Client: The target is a glyoxalase-like domain-containing protein from Actinomycetes.

Target sequence: MKGAFVLANNPGLYRQIEAVLVPAGGRTAADQTVQVEDKSGFLFTVFGVIGPEHDLRAAPTDVRGDVSGLDQSTATACWVECRSEALFVRWVRAIASRRPDPTWVLDGDGVLWSADSLDASGLVL

Starting minibinder: MKFSKEDIELFKELKSSKYHIYVLSGRNPKKMTKKELLEELEDAIEDFKEVIKKYEENPNYYSKEYYKDSKKALKILEKLKKKYEQ

Backbone model:
């Protein structure tokens, strides 16, 4: 499965993401799930309930941008399933611009990004 | 792609577990080509095979419930893949 985590120090992260996506046409489903679709059928699907296999406290393999504010021990995470790096970056930047706190991404290679440093060509989903 | 009634039931069964609701959630299957669907199915199959392997090597790595749900998901995905890899 292809995707990345969106991280914040705010326990309301899922609700903040939903509040951005629903007005933009996002559809809610199941417990803490919201999804938007682009014209090509790529989905940006956000899950507030995280599977049991993830250790979000492990040291990142690399860092892009300012991640000094992230408290990995207490961070709130949402899983995002997405097959399009461009779609992912576009929505995470939109989410970050409407949240009062910093937004971070932990990608498929374990690289930790600040949202404003996201780069679709370097991002691994 | 158009899906048969049988395929729609298999997708519903995949989505019935709280652990697997995100399978095939990266792109709308109705807008995939057959080749793209097969690639997505193979990726998912590899992921669940890895979960199963890790549990069987060390049963403390996952819960038994997650292991059982992953085995069920794998069977459904393999059935779909076999149908479309003609």
């Amino acid at each position: 499965m292809k995707g990345a985590f969106v991280l914040a120090n705010n326990p309301g992260l899922y609700r903040q993401i939903e509040a951005v996506l629903v007005p933009a046409g996002g559809r809610t489903a199941a417990d803490q799930t919201v999804q938007v679709e682009d014209k090509s059928g790529f989905l940006f699907t956000v899950f507030g309930v995280i599977g049991p296999e993830h250790d979000l406290r492990a040291a990142p393999t690399d860092v892009r941008g300012d991640v000094s504010g992230l408290d990995q021990s207490t961070a709130t995470a949402c899983w995002v399933e997405c097959r399009s790096e461009a779609l992912f970056v576009r929505w995470v930047r939109a989410i970050a611009s409407r949240r009062p706190d910093p937004t971070w991404v932990l990608d498929g290679d374990g690289v930790l990004w600040s949202a404003d440093s996201l780069d679709a060509s370097g991002l691994v989903l | 792609m158009k899906f048969s009634k049988e395929d729609i039931e298999l997708f519903k069964e995949l989505k019935s577990s709280k652990y697997h609701i995100y399978v095939l959630s990266g792109r709308n299957p109705k807008k995939m080509t057959k080749k793209e669907l097969l690639e997505e199915l193979e990726d998912a199959i590899e992921d669940f095979k890895e979960v199963i392997k890790k549990y069987e090597e060390n049963p403390n790595y996952y819960s038994k419930e997650y292991y059982k749900d992953s085995k069920k998901a794998l069977k459904i995905l393999e059935k779909l893949k076999k149908k479309y890899e003609q």

Every structure and binding outcome here is a prediction from modelling, not a measurement.

The first step is G26→V + R27→K + N28→L. These binder loop residues hydrogen-bond to the backbone of target L43, S40 and G41, respectively, and N28 also to E37. Does this reduce affinity?

Consultant: Yes, predicted affinity decreases, and no reliable pose emerges. Leucine cannot make asparagine's side-chain hydrogen bond, and valine may constrain the loop, but either explanation is an inference.

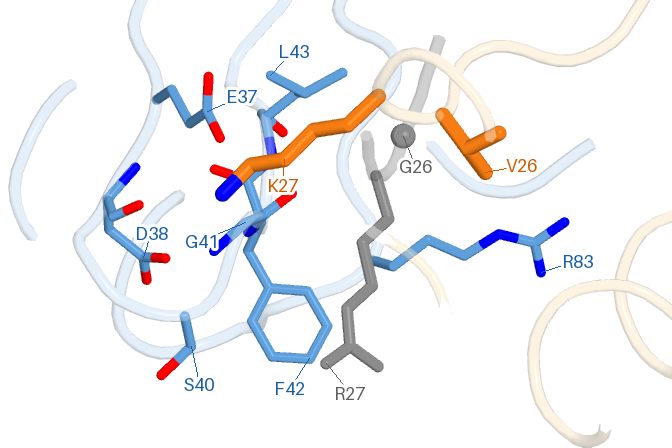
R27→K and G26→V overlaid on the earlier pose near target S40, F42 and L43, with old side chains gray, new ones orange and target residues blue. The close-ups each come from a single predicted structure, whose polar contacts are dashed; the text goes by what most predictions agree on, which may be fewer bonds.

Client: Next is H20→Q + Y22→W + S25→I + R27→K. H20 makes no steady contact, Y22 rests on target M1 and F47, S25 on T45 and E81, and R27 on S40 and F42. Does this variant retain less affinity than the baseline?

Consultant: No, it is predicted to hold more, and becomes the baseline. W22 meets target A29, T33 and F47, I25 meets F47 and E81, and K27 lies against G41 and F42. Extra nonpolar surface around F47 may help.

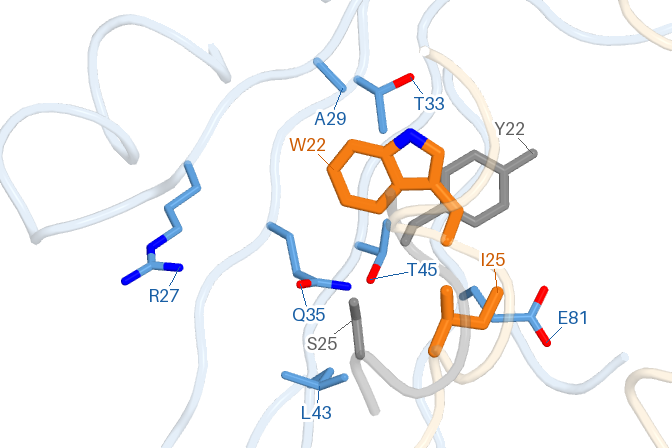
Y22→W and S25→I near target A29, T33 and E81, with the old binder overlaid on the new pose.

Client: Is binding preserved, improved or reduced by Y19→I + W22→Y + V23→Y + N28→F? Y19 and V23 lack steady contacts, W22 covers target A29, T33 and F47, and N28 holds E37 and G41.

Consultant: Greatly reduced, the prediction says, with no dependable pose. Losing asparagine's polar group and shrinking the ring at 22 could both contribute.

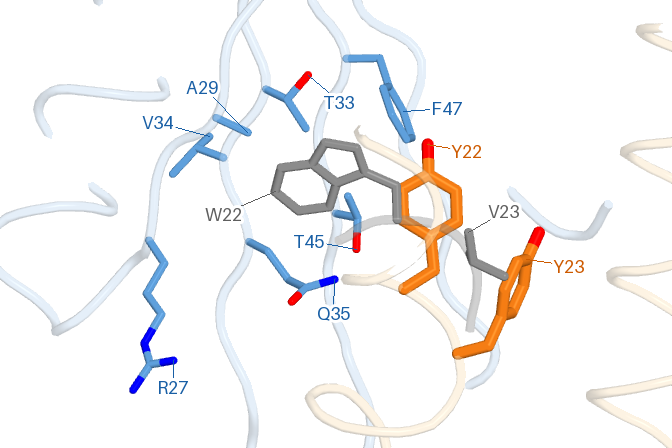
W22→Y and V23→Y overlaid on the earlier pose near target T33 and F47.

Client: Would Y19→Q + K27→T disrupt binding? Only K27 touches the target, at G41 and F42.

Consultant: Yes, predicted binding is severely disrupted and the pose is uncertain. Threonine may be too short to lie along F42.

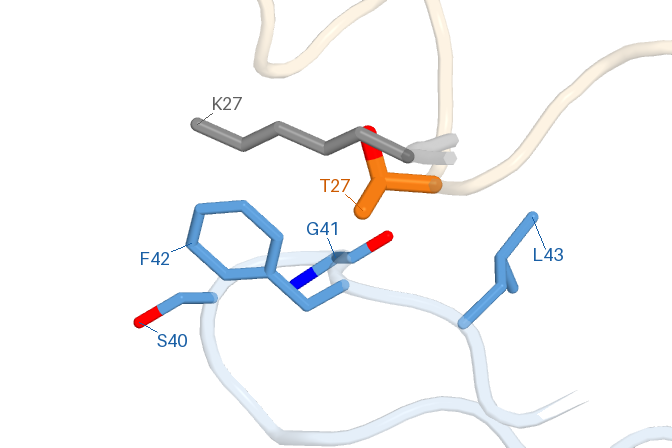
K27→T overlaid on the earlier pose near target G41 and F42.

Client: Does W22→L + G26→V reduce affinity? W22 sits on target A29, T33 and F47, while G26 pairs with the L43 backbone.

Consultant: Yes, computed affinity falls, without a clear pose. Both variants with valine at 26 lose ground, suggesting that glycine's flexibility matters, though other replacements accompany it.

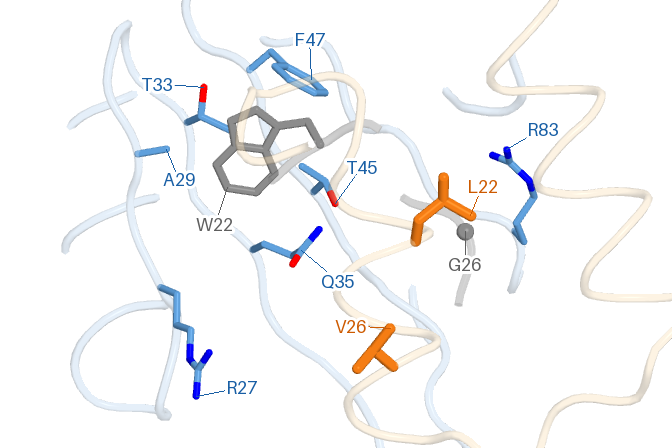
W22→L and G26→V overlaid on the earlier pose near target T33, T45 and F47.

Client: Does W22→I + I25→V + K31→R + Y61→H retain less affinity? W22 and I25 share target F47, K31 forms a salt bridge with E37, and Y61 has no steady partner.

Consultant: Yes, far less is predicted, and the pose is unresolved. Two smaller side chains may leave F47 poorly covered.

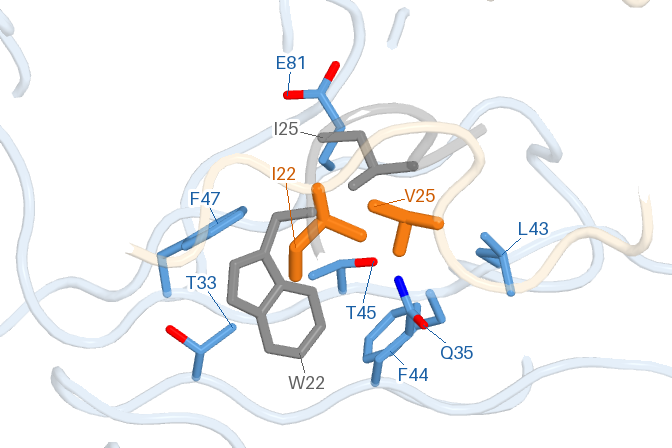
W22→I and I25→V overlaid on the earlier pose near target F47 and E81.

Client: How does binding fare with F3→Y + K15→Q + F48→M? F3 is in a loop, the others in helices, and none steadily touches the target.

Consultant: It improves in the prediction, making this the baseline. The new residues make no steady contact either, so the contacts don't explain the gain.

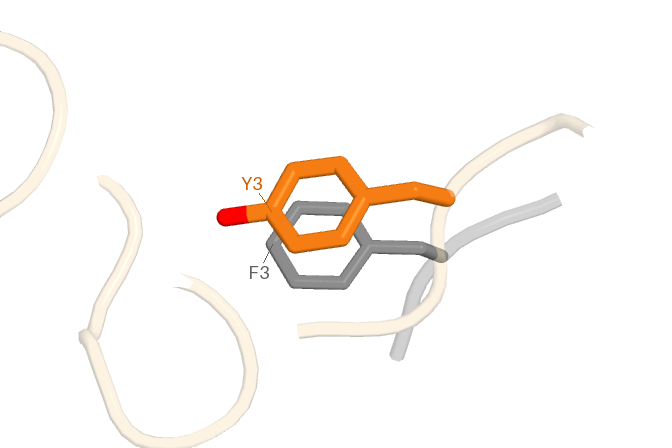
F3→Y, with no target residue close enough to draw.

Client: Would W22→S + K27→F disrupt binding? W22 now rests on target Q35, and K27 on G41 and F42.

Consultant: Yes, severely in the model, leaving no trustworthy pose. Serine gives up a broad ring, and phenylalanine lacks lysine's flexibility and charge.

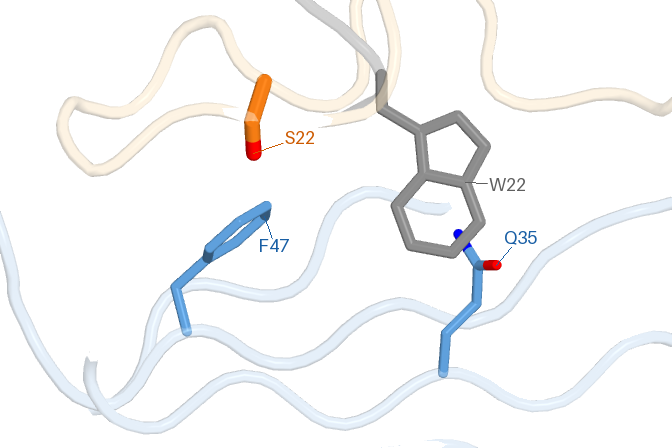
W22→S near target Q35 and F47.

Client: Does K27→I + D47→E + Y62→L reduce affinity? K27 touches target G41 and F42, D47 hydrogen-bonds from the second helix to the M1 backbone, and Y62 touches E53.

Consultant: Yes, predicted affinity drops sharply, with no settled pose. Three contact sites change together, so the cause is unclear.

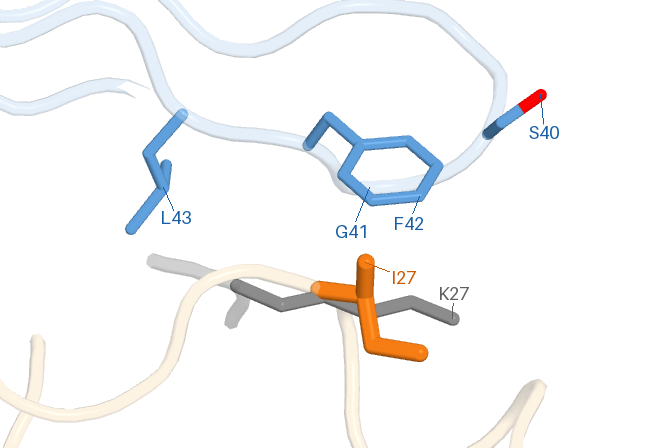
K27→I near target G41 and F42.

Client: Does K27→M + E40→L + D47→N + Y61→N retain less affinity? These positions contact target F42, R83, M1 and E53, respectively, with E40 forming a salt bridge.

Consultant: Yes, much less is expected, and the pose is unreliable. Three charges disappear, including the one that pairs with target R83, which is probably costly.

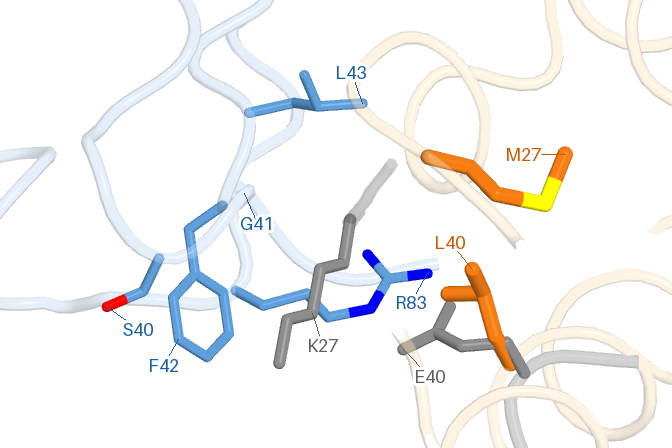
K27→M and E40→L overlaid on the earlier pose near target F42 and R83.

Client: Is binding preserved, improved or reduced by W22→Y + K27→Q + M32→L + M48→F? W22 touches target Q35 and K27 touches G41 and F42, while the methionines have no steady contacts.

Consultant: Predicted binding is greatly reduced, with no convincing pose. Every uncharged residue tried at 27 accompanies a loss, hinting that positive charge matters.

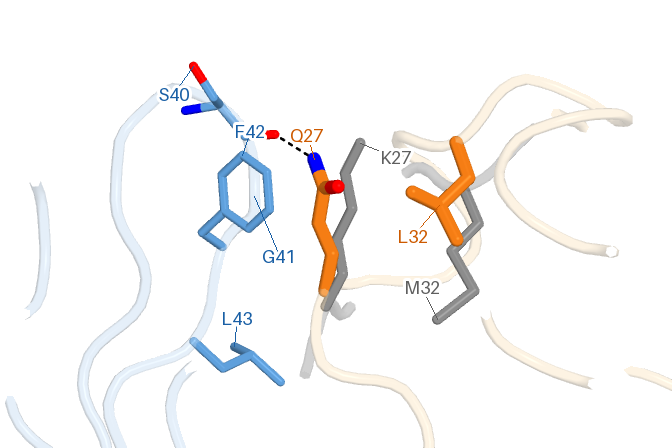
K27→Q and M32→L, with target G41 and F42 drawn.

Client: Would I21→Y + K27→R disrupt binding? I21 has no steady contact, and K27 lies on target G41 and F42.

Consultant: No, it greatly enhances predicted binding and becomes the baseline. Y21 spreads over target D31, F47, V49 and G51, while R27 adds a hydrogen bond to the S40 backbone. The pose shifts, bringing binder Q15 onto target Q35 and L43 and binder S17 onto F47, though K31 loses its salt bridge. The ring's coverage and arginine's hydrogen bonding may both help.

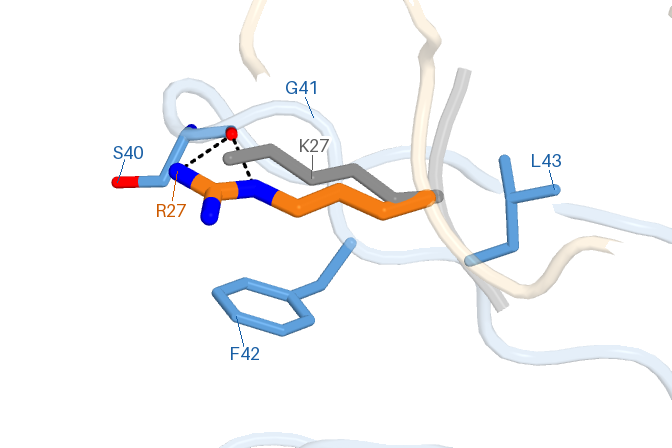
K27→R near target S40, G41 and F42.

Client: Does S17→K + S63→Q reduce affinity? S17 touches target F47, and S63 has no steady partner.

Consultant: Yes, modelled affinity decreases. K17 keeps F47 and hydrogen-bonds to the target D31 backbone, while binder Y21 loses both. Q63 makes no steady contact, and the cause remains uncertain.

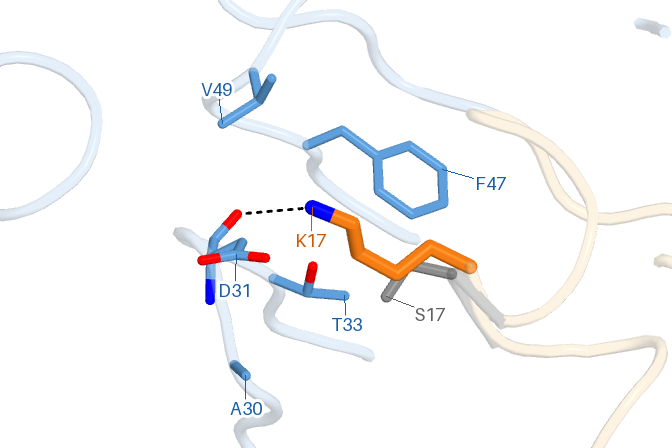
S17→K near target D31 and F47.

Client: Does I25→F + N28→D retain less affinity? I25 now only grazes target L43 and R83, while N28 hydrogen-bonds to E37 and G41.

Consultant: Yes, far less by prediction. F25 still only grazes the target. D28 keeps the backbone bond to G41 but puts a negative charge beside E37, which likely repels it. The pose shifts, and binder Q15 and S17 lose their contacts.

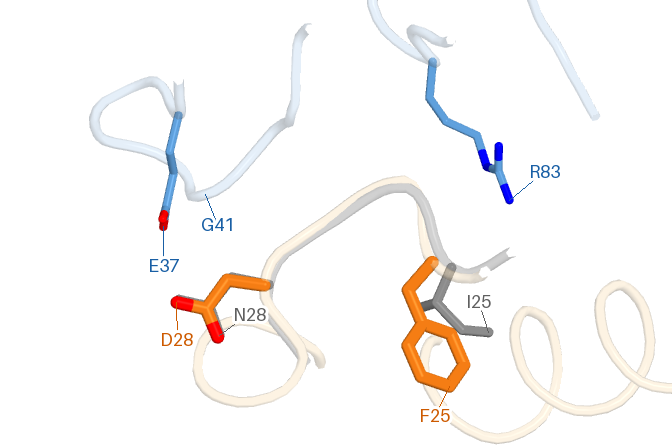
N28→D and I25→F near target E37, G41 and R83.

Client: What happens to binding with Q15→G + Y21→L + W22→Y + R27→G? Q15 touches target Q35 and L43, Y21 the F47 patch, W22 now M1, and R27 the stretch from S40 to F42.

Consultant: It is predicted to fall steeply, with no credible pose. The glycines remove two contacting side chains, and leucine probably covers less than tyrosine.

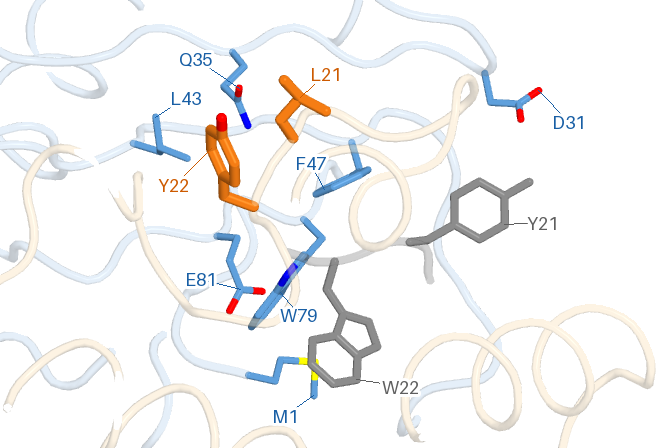
W22→Y and Y21→L overlaid on the earlier pose near target M1, D31 and F47.

Client: Would Q15→P + W22→Y + R27→K + K31→D disrupt binding? Q15's backbone bonds to target Q35, W22 touches M1, and R27 and K31 both meet S40 and G41.

Consultant: Yes, computed binding suffers badly and the pose is indeterminate. Proline may distort the first helix, and aspartate may be unwelcome near target E37.

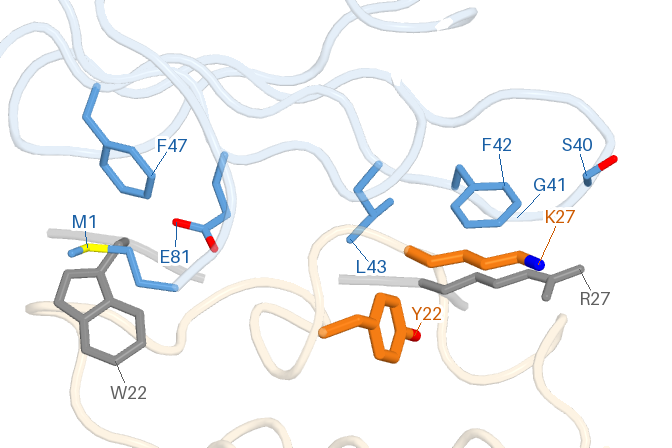
W22→Y and R27→K overlaid on the earlier pose near target M1, S40 and F42.

Client: Does S17→K + A44→S reduce affinity? S17 touches target F47, and A44, in the second helix, has no steady contact.

Consultant: No, predicted affinity is about steady, and the baseline stays. K17 keeps F47, and S44 adds no contact. Binder Y21 again loses target D31 and F47, so that alone is unlikely to explain the earlier decline with K17.

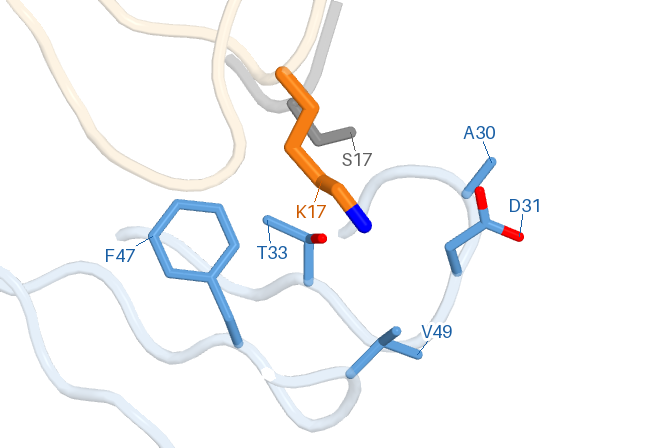
S17→K beside target D31, F47 and V49.

Client: Does L24→V + K31→F + D47→T retain less affinity? L24 brushes target R83, K31 rests on S40 and G41, and D47 hydrogen-bonds to the M1 backbone.

Consultant: Yes, the prediction is much less. V24 makes only glancing contact and F31 adds target K39, but T47 touches M1 without the hydrogen bond. Binder S17 and Y21 also leave target F47. Together these losses may outweigh the added packing.

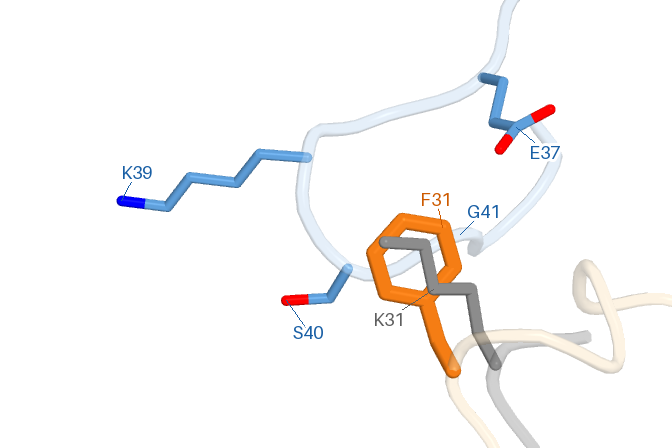
K31→F near target K39, S40 and G41.

Client: Is binding preserved, improved or reduced by K12→E + S17→K + S63→Q? Only S17 steadily touches the target, at F47.

Consultant: Reduced, in the prediction. K17 keeps F47 and binder K31 regains its salt bridge with E37, while Y21 loses D31 and F47 and Y62 loses P52. Both weaker K17 variants carry S63→Q, making it a suspect, though it has no contact to explain why.

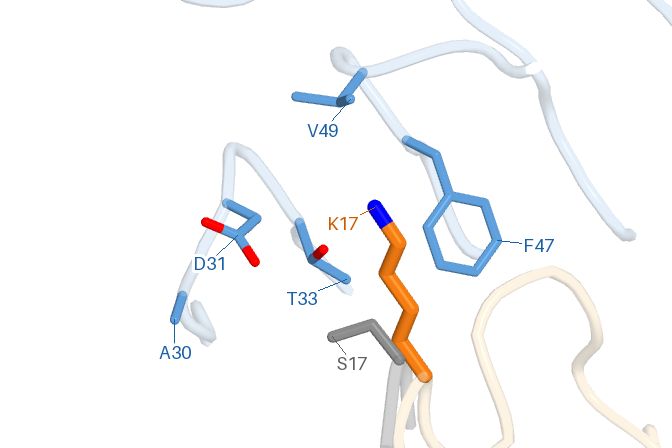
S17→K near target T33, F47 and V49.

Client: Which design is best overall, and what does this target want?

Consultant: The best comes from the I21→Y + K27→R step. It is predicted to bind far better than the start, with a confidently modelled interface.

Final sequence: MKYSKEDIELFKELQSSKYQYWVLIGRNPKKMTKKELLEELEDAIEDMKEVIKKYEENPNYYSKEYYKDSKKALKILEKLKKKYEQ

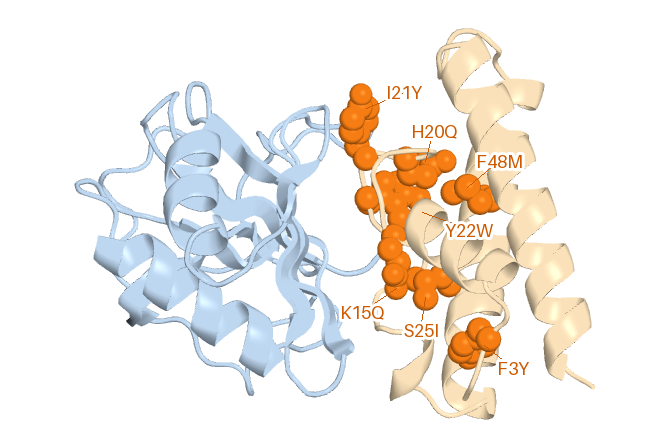
The final complex, with the target pale blue, the binder pale orange and side chains that differ from the start as orange spheres.

Consultant: The predictions favor a binder loop that follows target G41 to L43, with glycine at 26, arginine at 27 reaching S40, and asparagine at 28 bonding to E37. They favor tyrosine at 21 over the patch around target F47 and V49, flanked by S17 and V23, and tryptophan at 22, although its partners vary. Around this core, binder Q15 meets target Q35, acidic E40 and D47 hold R83 and M1, and Y62 and Y66 cover P52.

They disfavor negative charge near target E37, uncharged residues at binder 27, valine at 26 and smaller side chains at 22. Every step combines replacements, so each preference is an inference.